Designing a minibinder against an ArsR family regulator

The target is a DNA-binding transcriptional regulator of the ArsR family, from Actinomycetes. The site of interest spans several helices and their neighbouring loops, and mixes charged, polar and hydrophobic side chains.

Target sequence: MTATDPRLRAMAHPVRLRMLSLMWSAPLSAAELARELDISHALASQHLRKLDTAGFVELVEVRAHRGGRERRYRTVRGTPLSDEQVGTPLVAESLAHNLRERAARRTRATAGVTTDAELWVAPEVWDDVRQRLAALMADLHDAAQVPHAPGTVRVGTTLMAFLLDEPTPAQSSRA

Starting binder, 79 residues: MSEIEEILKNILEGGDADIEISPKLYIVVLVGKDEKIKKKAAKKIKKILEKAEKMSDEEIKKEFKKLQKEGLLKVFIDN

The predicted pose of the binder on its target:
């Protein structure tokens, strides 16, 4: 897959990533997304169409509402938010934008997890940690309830963990 | 509605837009909610898009990055 893959372009947008997160635990309509994101209904509908065309969301409900029909979508399980679908700087920049926006909304004086590391570990240690991180995030997603459900707290997470290329050495050790 | 008109409408009404310049150049702009900034950004983006057929991809990227440096929008470029 190259940088021109339409699926990568569909997910590599800060607003569309937030829409995918909102539609994870409950189906939502364009109107509901527009309200949550404070954007126009027309723009929310366009974003939904892009996500739907790329296979990131699915129509799961049509209900009668205010004299018409309201389509509700949810994020497809196994979406390209998995590492196999995310491998471009454009996606990383979109995530960085969302991290900054979420950090500005962090509840003060509450427990959280903050880490920043560049580490050298055995390959099998990395394989184990990577799988544990994926499982932990899956558990969090599985536990998520509908937005604003009574008795819940709003949790913001942004995670990327990956192998780094070694820089090309300017010079090998002179032996 | 022309592609340019739809892009400008999205900016003015929603504060963001996807802009496909070519198969190799795709641009996302985030302008935000401020109505004055949306109007100013839309005017400048319109001028860029109206001239885009006569500009190289590099020139187009430079124009959008200039708008970001002016504080009018955040730009994300795929090429």
């Amino acid at each position: 897959m190259t940088a021109t893959d339409p699926r990568l372009r569909a997910m590599a947008h800060p607003v569309r990533l937030r829409m995918l997160s909102l539609m994870w635990s409950a189906p939502l309509s364009a109107a509901e997304l527009a309200r949550e994101l404070d954007i126009s209904h027309a723009l929310a509908s366009q974003h939904l169409r892009k996500l739907d065309t790329a296979g990131f969301v699915e129509l799961v409900e049509v209900r009668a509402h205010r004299g018409g029909r309201e389509r509700r979508y949810r994020t497809v399980r196994g979406t390209p938010l998995s590492d196999e679908q995310v491998g471009t700087p454009l996606v990383a920049e979109s995530l960085a934008h969302n991290l900054r926006e979420r950090a500005a909304r962090r509840t003060r004086a509450t427990a959280g997890v903050t880490t920043d590391a560049e580490l050298w570990v055995a390959p099998e240690v990395w394989d184990d940690v990577r799988q544990r991180l994926a499982a932990l995030m899956a558990d969090l997603h599985d536990a998520a309830q509908v937005p604003h459900a009574p008795g819940t707290v709003r949790v913001g997470t942004t995670l990327m963990a990956f192998l780094l290329d070694e820089p090309t050495p300017a010079q090998s050790s002179r032996a | 509605m022309s592609e340019i008109e739809e892009i400008l409408k999205n900016i003015l009404e929603g504060g963001d837009a996807d802009i496909e310049i070519s198969p190799k150049l795709y641009i996302v702009v985030l302008v935000g909610k401020d109505e004055k900034i949306k109007k100013k950004a839309a005017k400048k983006i319109k001028k860029i898009l109206e001239k885009a057929e006569k500009m190289s991809d590099e020139e187009i990227k430079k124009e959008f990055k200039k708008l970001q440096k002016e504080g009018l929008l955040k730009v994300f470029i795929d090429n």

All structures and outcomes here are model-based predictions, and none has been checked by experiment. Every substitution is in the binder, and each mutant is compared with the parent, the best design so far. The first parent is the starting binder, which the model cannot place reliably on the target.

Would leucine 30 to isoleucine, with aspartate 78 to alanine, strengthen how the binder grips the target? No, the predicted grip weakens. The first substitution moves a branch closer to the backbone in strand 2, and the second removes a negative charge from strand 3. Neither parent nor mutant docks convincingly, so no contact explains the decline.

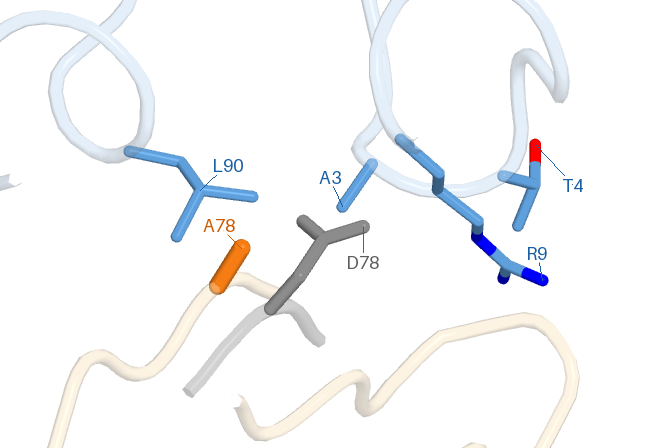
Aspartate 78 to alanine near target Thr4, Arg9 and Leu90, with the old side chain gray, the new one orange and target residues blue. These views use one predicted model apiece and draw its polar contacts as dashes; the text goes by what most predictions agree on, which may be fewer bonds.

Is glutamate 6 to serine, with glycine 14 to leucine and aspartate 18 to asparagine, an upgrade? No, it is a predicted downgrade. Helix 1 loses a charge and gains a bulky hydrophobic group, while strand 1 trades an acid for a neutral amide. The binder's placement remains uncertain, and the cause is unknown.

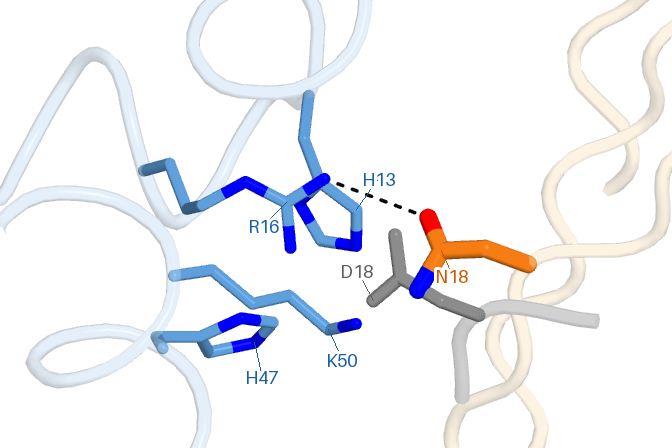
Aspartate 18 to asparagine, with target His13, Arg16, His47 and Lys50.

How would you categorise asparagine 10 to serine with glutamate 20 to leucine: affinity-enhancing, affinity-reducing or affinity-neutral? Affinity-reducing, according to the model. A polar side chain in helix 1 shortens, and an acid in strand 1 becomes hydrophobic. Again there are no dependable contacts to compare.

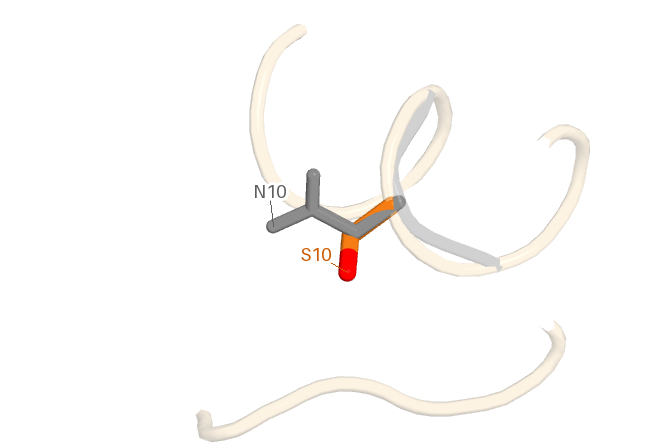
Asparagine 10 to serine, with the old binder laid onto the new pose and no target residue close enough to draw.

Would glutamate 13 to tyrosine, aspartate 16 to leucine and aspartate 78 to glutamine tighten the grip? No, it is expected to loosen. These substitutions remove acids from helix 1, strand 1 and strand 3, and add hydrophobic surface, but no settled binding mode emerges to explain the result. The starting binder remains the parent.

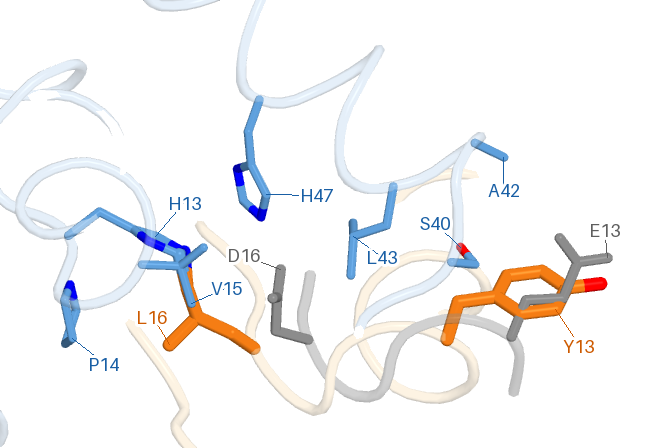
Aspartate 16 to leucine and glutamate 13 to tyrosine, with target His13, Pro14, Val15, Leu43 and His47.

Is lysine 24 to arginine, with valine 28 to isoleucine and leucine 30 to methionine, an upgrade? Yes, a large predicted upgrade, and the binder now adopts a well-defined position. Its loop residue Arg24 rests against target Met1. In strand 2, Ile28 meets target His13, and Met30 lies against target His13 and Pro14.

Isoleucine is longer than valine, and methionine is unbranched and flexible, so the pair may fit those two rings better. The substitutions arrive together, however, and none can claim the credit alone. All three pass into the new parent.

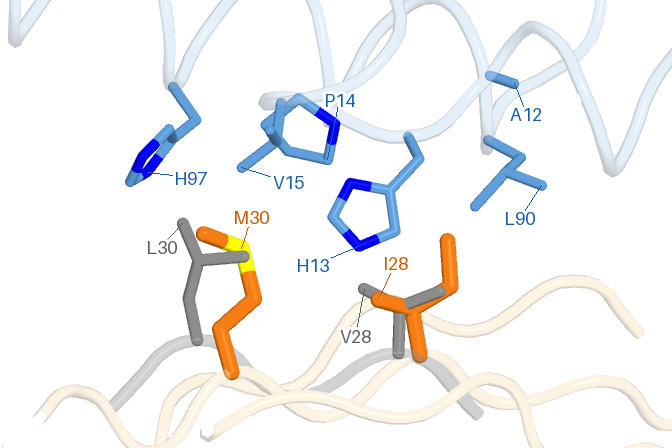
Leucine 30 to methionine and valine 28 to isoleucine, with target Ala12, His13, Pro14 and Val15.

Where does glutamate 20 to aspartate, with lysine 33 to histidine and lysine 74 to arginine, fall on the affinity scale? It is predicted to be affinity-reducing. The parent's Glu20 forms a salt bridge with target Arg9, whereas Asp20 here finds no lasting partner. In a binder loop, His33 keeps the lysine's hydrogen bond to the backbone of target Asp38 but loses the salt bridge, as expected of a mostly uncharged ring. In strand 3, Arg74 gives up contact with target His97 and still sits near the like charge of target Arg100.

Elsewhere, the binder's Pro23 loses a backbone hydrogen bond to target Arg9, and its Met30 leaves target His13. New contacts from binder Asn10 and Tyr26 apparently do not compensate.

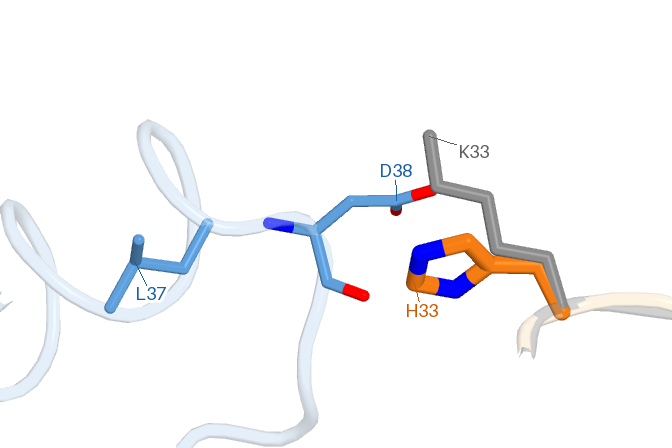
Lysine 33 to histidine beside target Leu37 and Asp38, with the old binder laid onto the new pose.

Would asparagine 10 to leucine, with leucine 25 to arginine, strengthen the hold? No, predicted binding is much weaker, and the mutant no longer docks reliably. The parent's Asn10 hydrogen-bonds to target Gln46, which a leucine side chain cannot do. Its Leu25, in strand 2, only grazes target Arg9, and an arginine there could bring two positive charges together. Either substitution might be responsible.

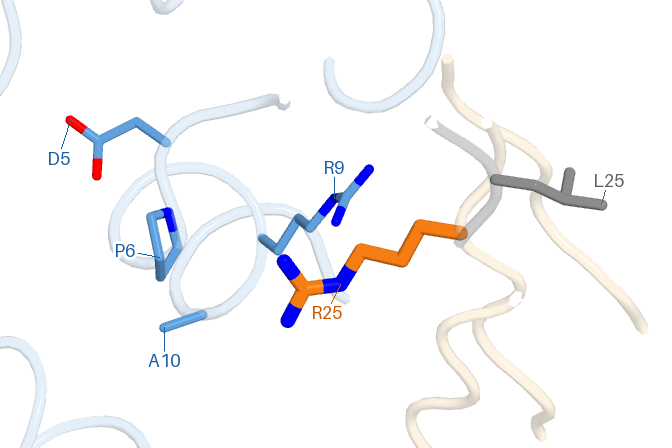
Leucine 25 to arginine near target Asp5, Pro6 and Arg9, with the mutant laid onto the parent's pose.

Is asparagine 10 to aspartate, with leucine 25 to alanine and isoleucine 77 to valine, an upgrade? No, the model calls it a downgrade, and the placement becomes uncertain. Aspartate keeps asparagine's shape but cannot donate a hydrogen bond, which may matter opposite target Gln46. The parent's Leu25 and Ile77 make only glancing contact with target Arg9 and Leu90, respectively, so shrinking them might instead disturb the binder's own strands.

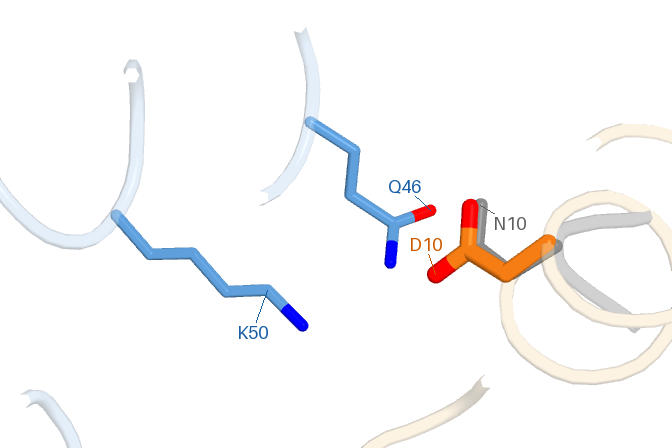
Asparagine 10 to aspartate, with target Gln46 and Lys50.

Does glycine 14 to valine, with glutamate 53 to lysine, count as affinity-enhancing, affinity-reducing or affinity-neutral? Affinity-enhancing, by prediction. The parent's Gly14 merely brushes target Ser40 and Leu43, while Val14 nestles against target Ala42 and Leu43, a natural match for a small hydrophobic group. Binder loop position 53 has no persistent target contact with either charge.

The gain comes even though binder Asp16 loses a hydrogen bond to target His47. Valine is the likelier cause, though it is not tested alone. Both substitutions are carried forward.

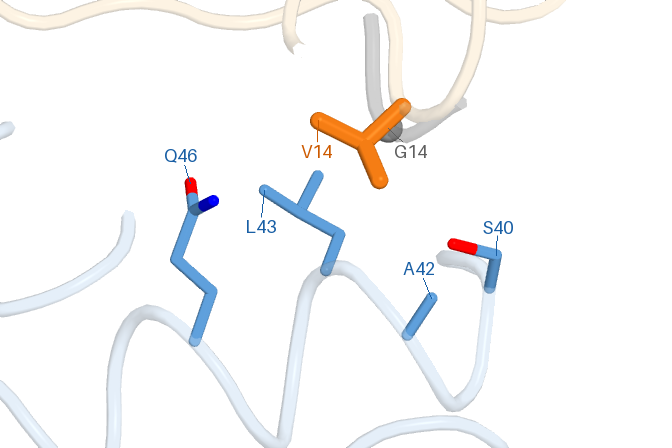
Glycine 14 to valine, with target Ser40, Ala42, Leu43 and Gln46.

Would arginine 24 to glutamate, lysine 33 to leucine and phenylalanine 76 to leucine improve the grip? No, the computed grip is weaker. In strand 3 of the parent, Phe76 lies against target Pro14, Glu93, Ser94 and His97, and Leu76 keeps none of those contacts. Leu33 loses the salt bridge and hydrogen bond to target Asp38 and only skims target Ser40. Glu24 loses the arginine's light contact with target Arg9.

The binder regains the hydrogen bond from Asp16 to target His47, and its Tyr26 meets target Leu90, but the missing ring and charge pair probably outweigh these gains.

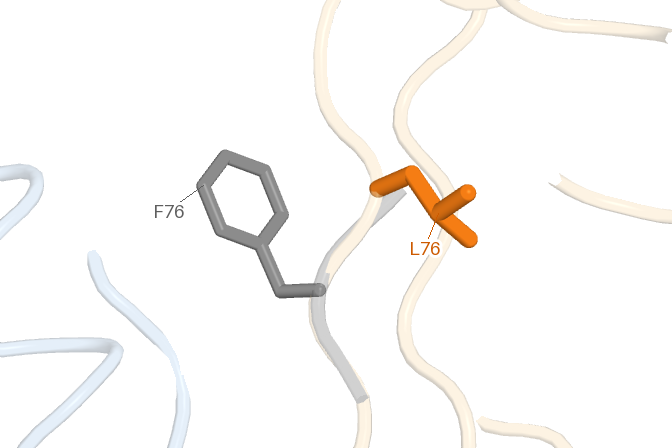
Phenylalanine 76 to leucine, with the old binder laid onto the new pose and no target residue within drawing range.

Is phenylalanine 76 to tyrosine, with aspartate 78 to glutamate, an upgrade? No, it is a steep predicted downgrade. Tyr76 still meets target Pro14, Glu93 and His97 and adds a hydrogen bond to His97, but loses Ser94. Glu78 retains the aspartate's salt bridge with target Arg9 and contact with Leu90, and adds a hydrogen bond to target Thr4. Binder Glu20 also pairs with target Arg9, while binder Lys74 leaves target His97.

These contacts do not account for so large a drop, a reminder that extra hydrogen bonds need not make a better design.

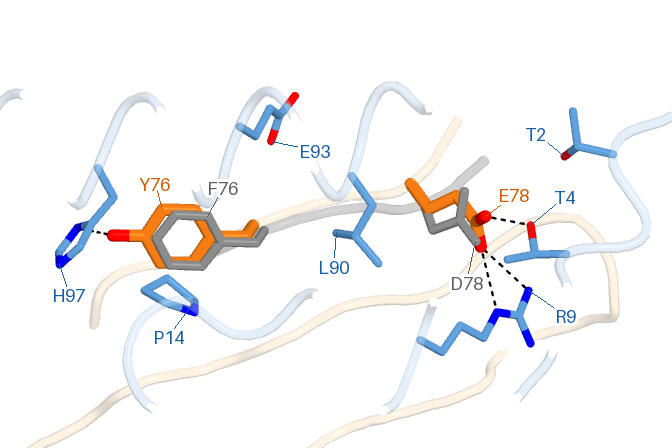
Phenylalanine 76 to tyrosine and aspartate 78 to glutamate, with target Thr4, Arg9, Pro14, Leu90, Glu93 and His97.

How should phenylalanine 76 to tyrosine with aspartate 78 to glutamine be categorised? As strongly affinity-reducing in the model, which can no longer place the binder with confidence. Neutral glutamine cannot replace the parent's salt bridge from Asp78 to target Arg9. Still, the previous mutant keeps that bridge and also fares badly, which casts suspicion on the tyrosine they share.

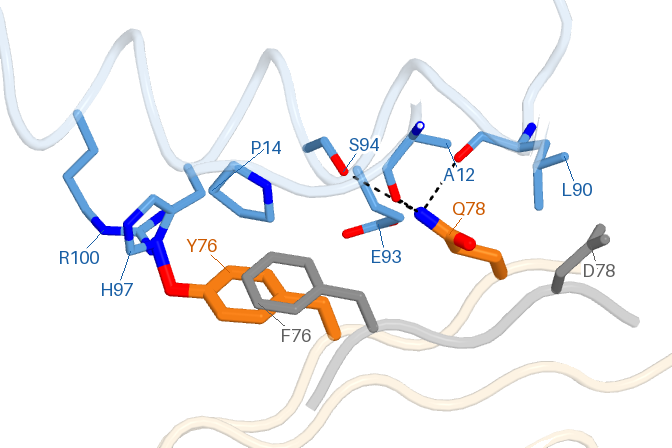
Phenylalanine 76 to tyrosine and aspartate 78 to glutamine, with target Pro14, Leu90, Glu93, Ser94 and His97.

Would proline 23 to serine, with phenylalanine 76 to histidine, strengthen binding? No, predicted binding falls sharply, and the docking becomes unreliable. The parent's Pro23 makes a backbone hydrogen bond to target Arg9. Serine has the same carbonyl but may loosen the loop that presents it. Histidine puts a smaller, more polar ring where Phe76 meets target Pro14 and His97. The two effects cannot be separated.

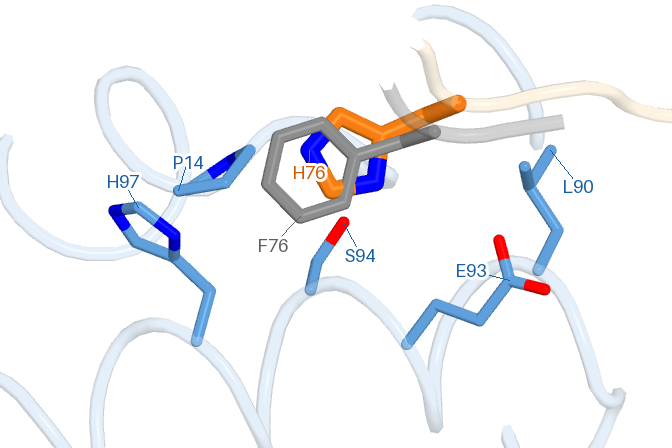
Phenylalanine 76 to histidine, with target Pro14, Leu90, Glu93, Ser94 and His97.

Is phenylalanine 76 to tyrosine, with isoleucine 77 to threonine, an upgrade? No, it is a major computed downgrade, with no trustworthy binding mode. Threonine makes strand 3 more polar at a position that only just reaches target Leu90 in the parent. Tyr76 has now fared badly alongside three different companions, suggesting that its hydroxyl is poorly accommodated, although it never appears alone.

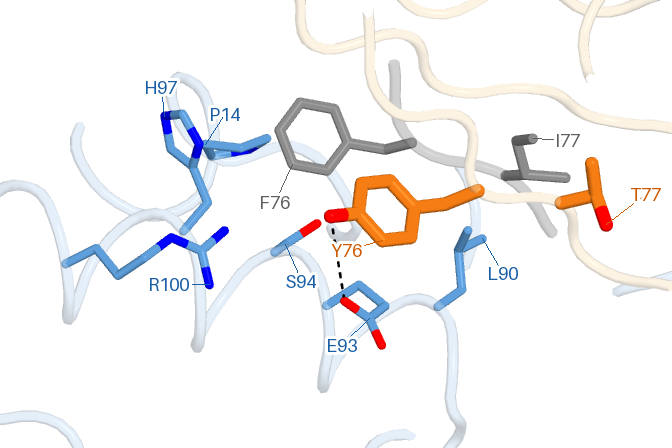
Phenylalanine 76 to tyrosine and isoleucine 77 to threonine, with target Pro14, Leu90, Glu93, His97 and Arg100.

Which affinity category fits valine 14 to threonine, with glutamate 20 to aspartate and phenylalanine 76 to valine? Affinity-reducing, by a wide predicted margin. Thr14, which has a hydroxyl in place of a methyl, keeps target Leu43 but loses Ala42. Val76 still reaches target Pro14, Glu93 and His97, but not Ser94. Asp20 forms a salt bridge with target Arg9, which Glu20 only grazes in this parent.

Meanwhile, binder Pro23 and Asp78 lose their bonds to target Arg9, and binder Asn10 loses its bond to target Gln46. Poorer hydrophobic fit at positions 14 and 76 may shift the whole interface.

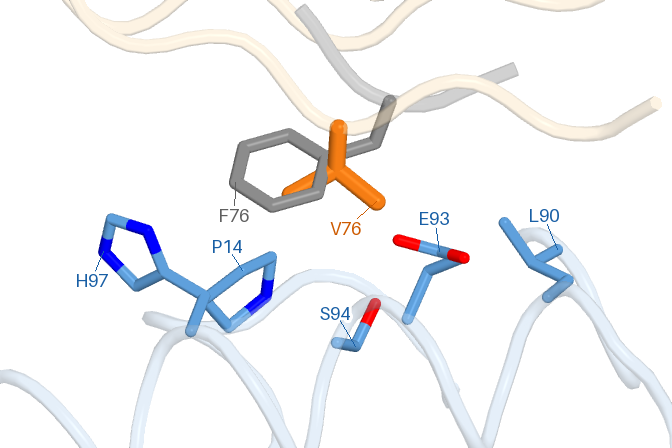
Phenylalanine 76 to valine, with target Pro14, Leu90, Glu93, Ser94 and His97.

Would aspartate 18 to glutamate, with lysine 69 to glutamate, strengthen how the binder grips the target? Yes, the predicted grip is much stronger. In strand 1, the parent's Asp18 forms a salt bridge with target Arg16. Glu18 keeps it, adds another with target Lys50 and leans against target His13, plausibly because its extra methylene extends its reach.

Position 69, in helix 3, stays clear of the target, though an indirect effect of its charge reversal cannot be excluded. Binder Arg24 and Asp78 gain contacts with target Met1 and Thr4, respectively, while binder Lys74 leaves target His97. Both substitutions join the parent.

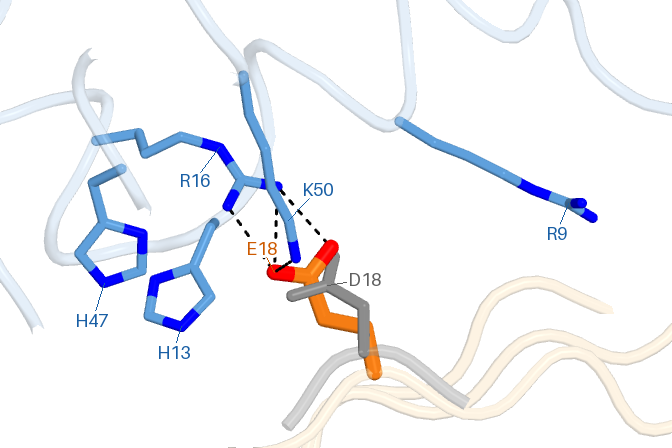
Aspartate 18 to glutamate, with target His13, Arg16, His47 and Lys50.

Is valine 14 to tyrosine, with aspartate 78 to serine, an upgrade? No, it is a large predicted downgrade. Tyr14 touches target Ala42 and Leu43 but loses the contact that valine now makes with target Gln46, and binder Asn10 loses its hydrogen bond there too. Short, neutral Ser78 gives up the salt bridge with target Arg9 and the hydrogen bond to Thr4, and scarcely reaches Thr4 or Leu90. Both substitutions probably cost something.

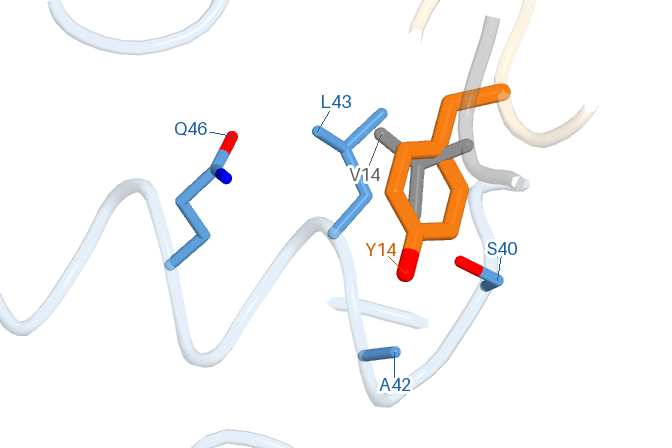
Valine 14 to tyrosine, with target Ser40, Ala42, Leu43 and Gln46.

The best design overall is the parent carrying Val14, Glu18, Arg24, Ile28, Met30, Lys53 and Glu69. It is predicted to bind far better than the starting binder, with a confidently modelled interface.

Final sequence: MSEIEEILKNILEVGDAEIEISPRLYIIVMVGKDEKIKKKAAKKIKKILEKAKKMSDEEIKKEFKKLQEEGLLKVFIDN

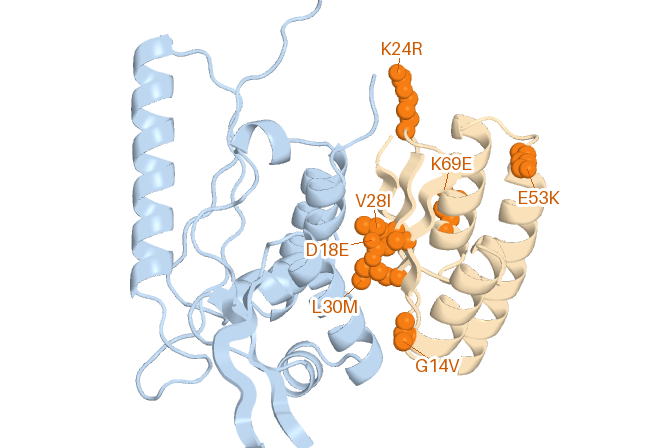
The final complex, with the target pale blue, the binder pale orange and side chains that differ from the start as orange spheres.

The predictions favor a binder that covers target His13 and Pro14 with the hydrophobic side chains of Ile28 and Met30, and sets the plain aromatic ring of Phe76 against target Pro14, Glu93, Ser94 and His97. At binder position 14, compact, nonpolar valine suits target Ala42 and Leu43.

Around these patches, the model prefers matched charges: binder Glu18 reaching target Arg16 and Lys50, binder Asp78 paired with target Arg9, and binder Lys33 with target Asp38. Hydrogen bonds complete the interface, from binder Asn10 to target Gln46, Asp16 to target His13, the Pro23 backbone to target Arg9, and Arg24 to the backbone of target Met1.

The predictions argue against replacing binder Phe76 or Asn10, making position 14 polar or bulky, and removing the charges at positions 33 and 78. Because every mutant combines substitutions, these preferences are inferences, best supported where several mutants agree, as they do at position 76.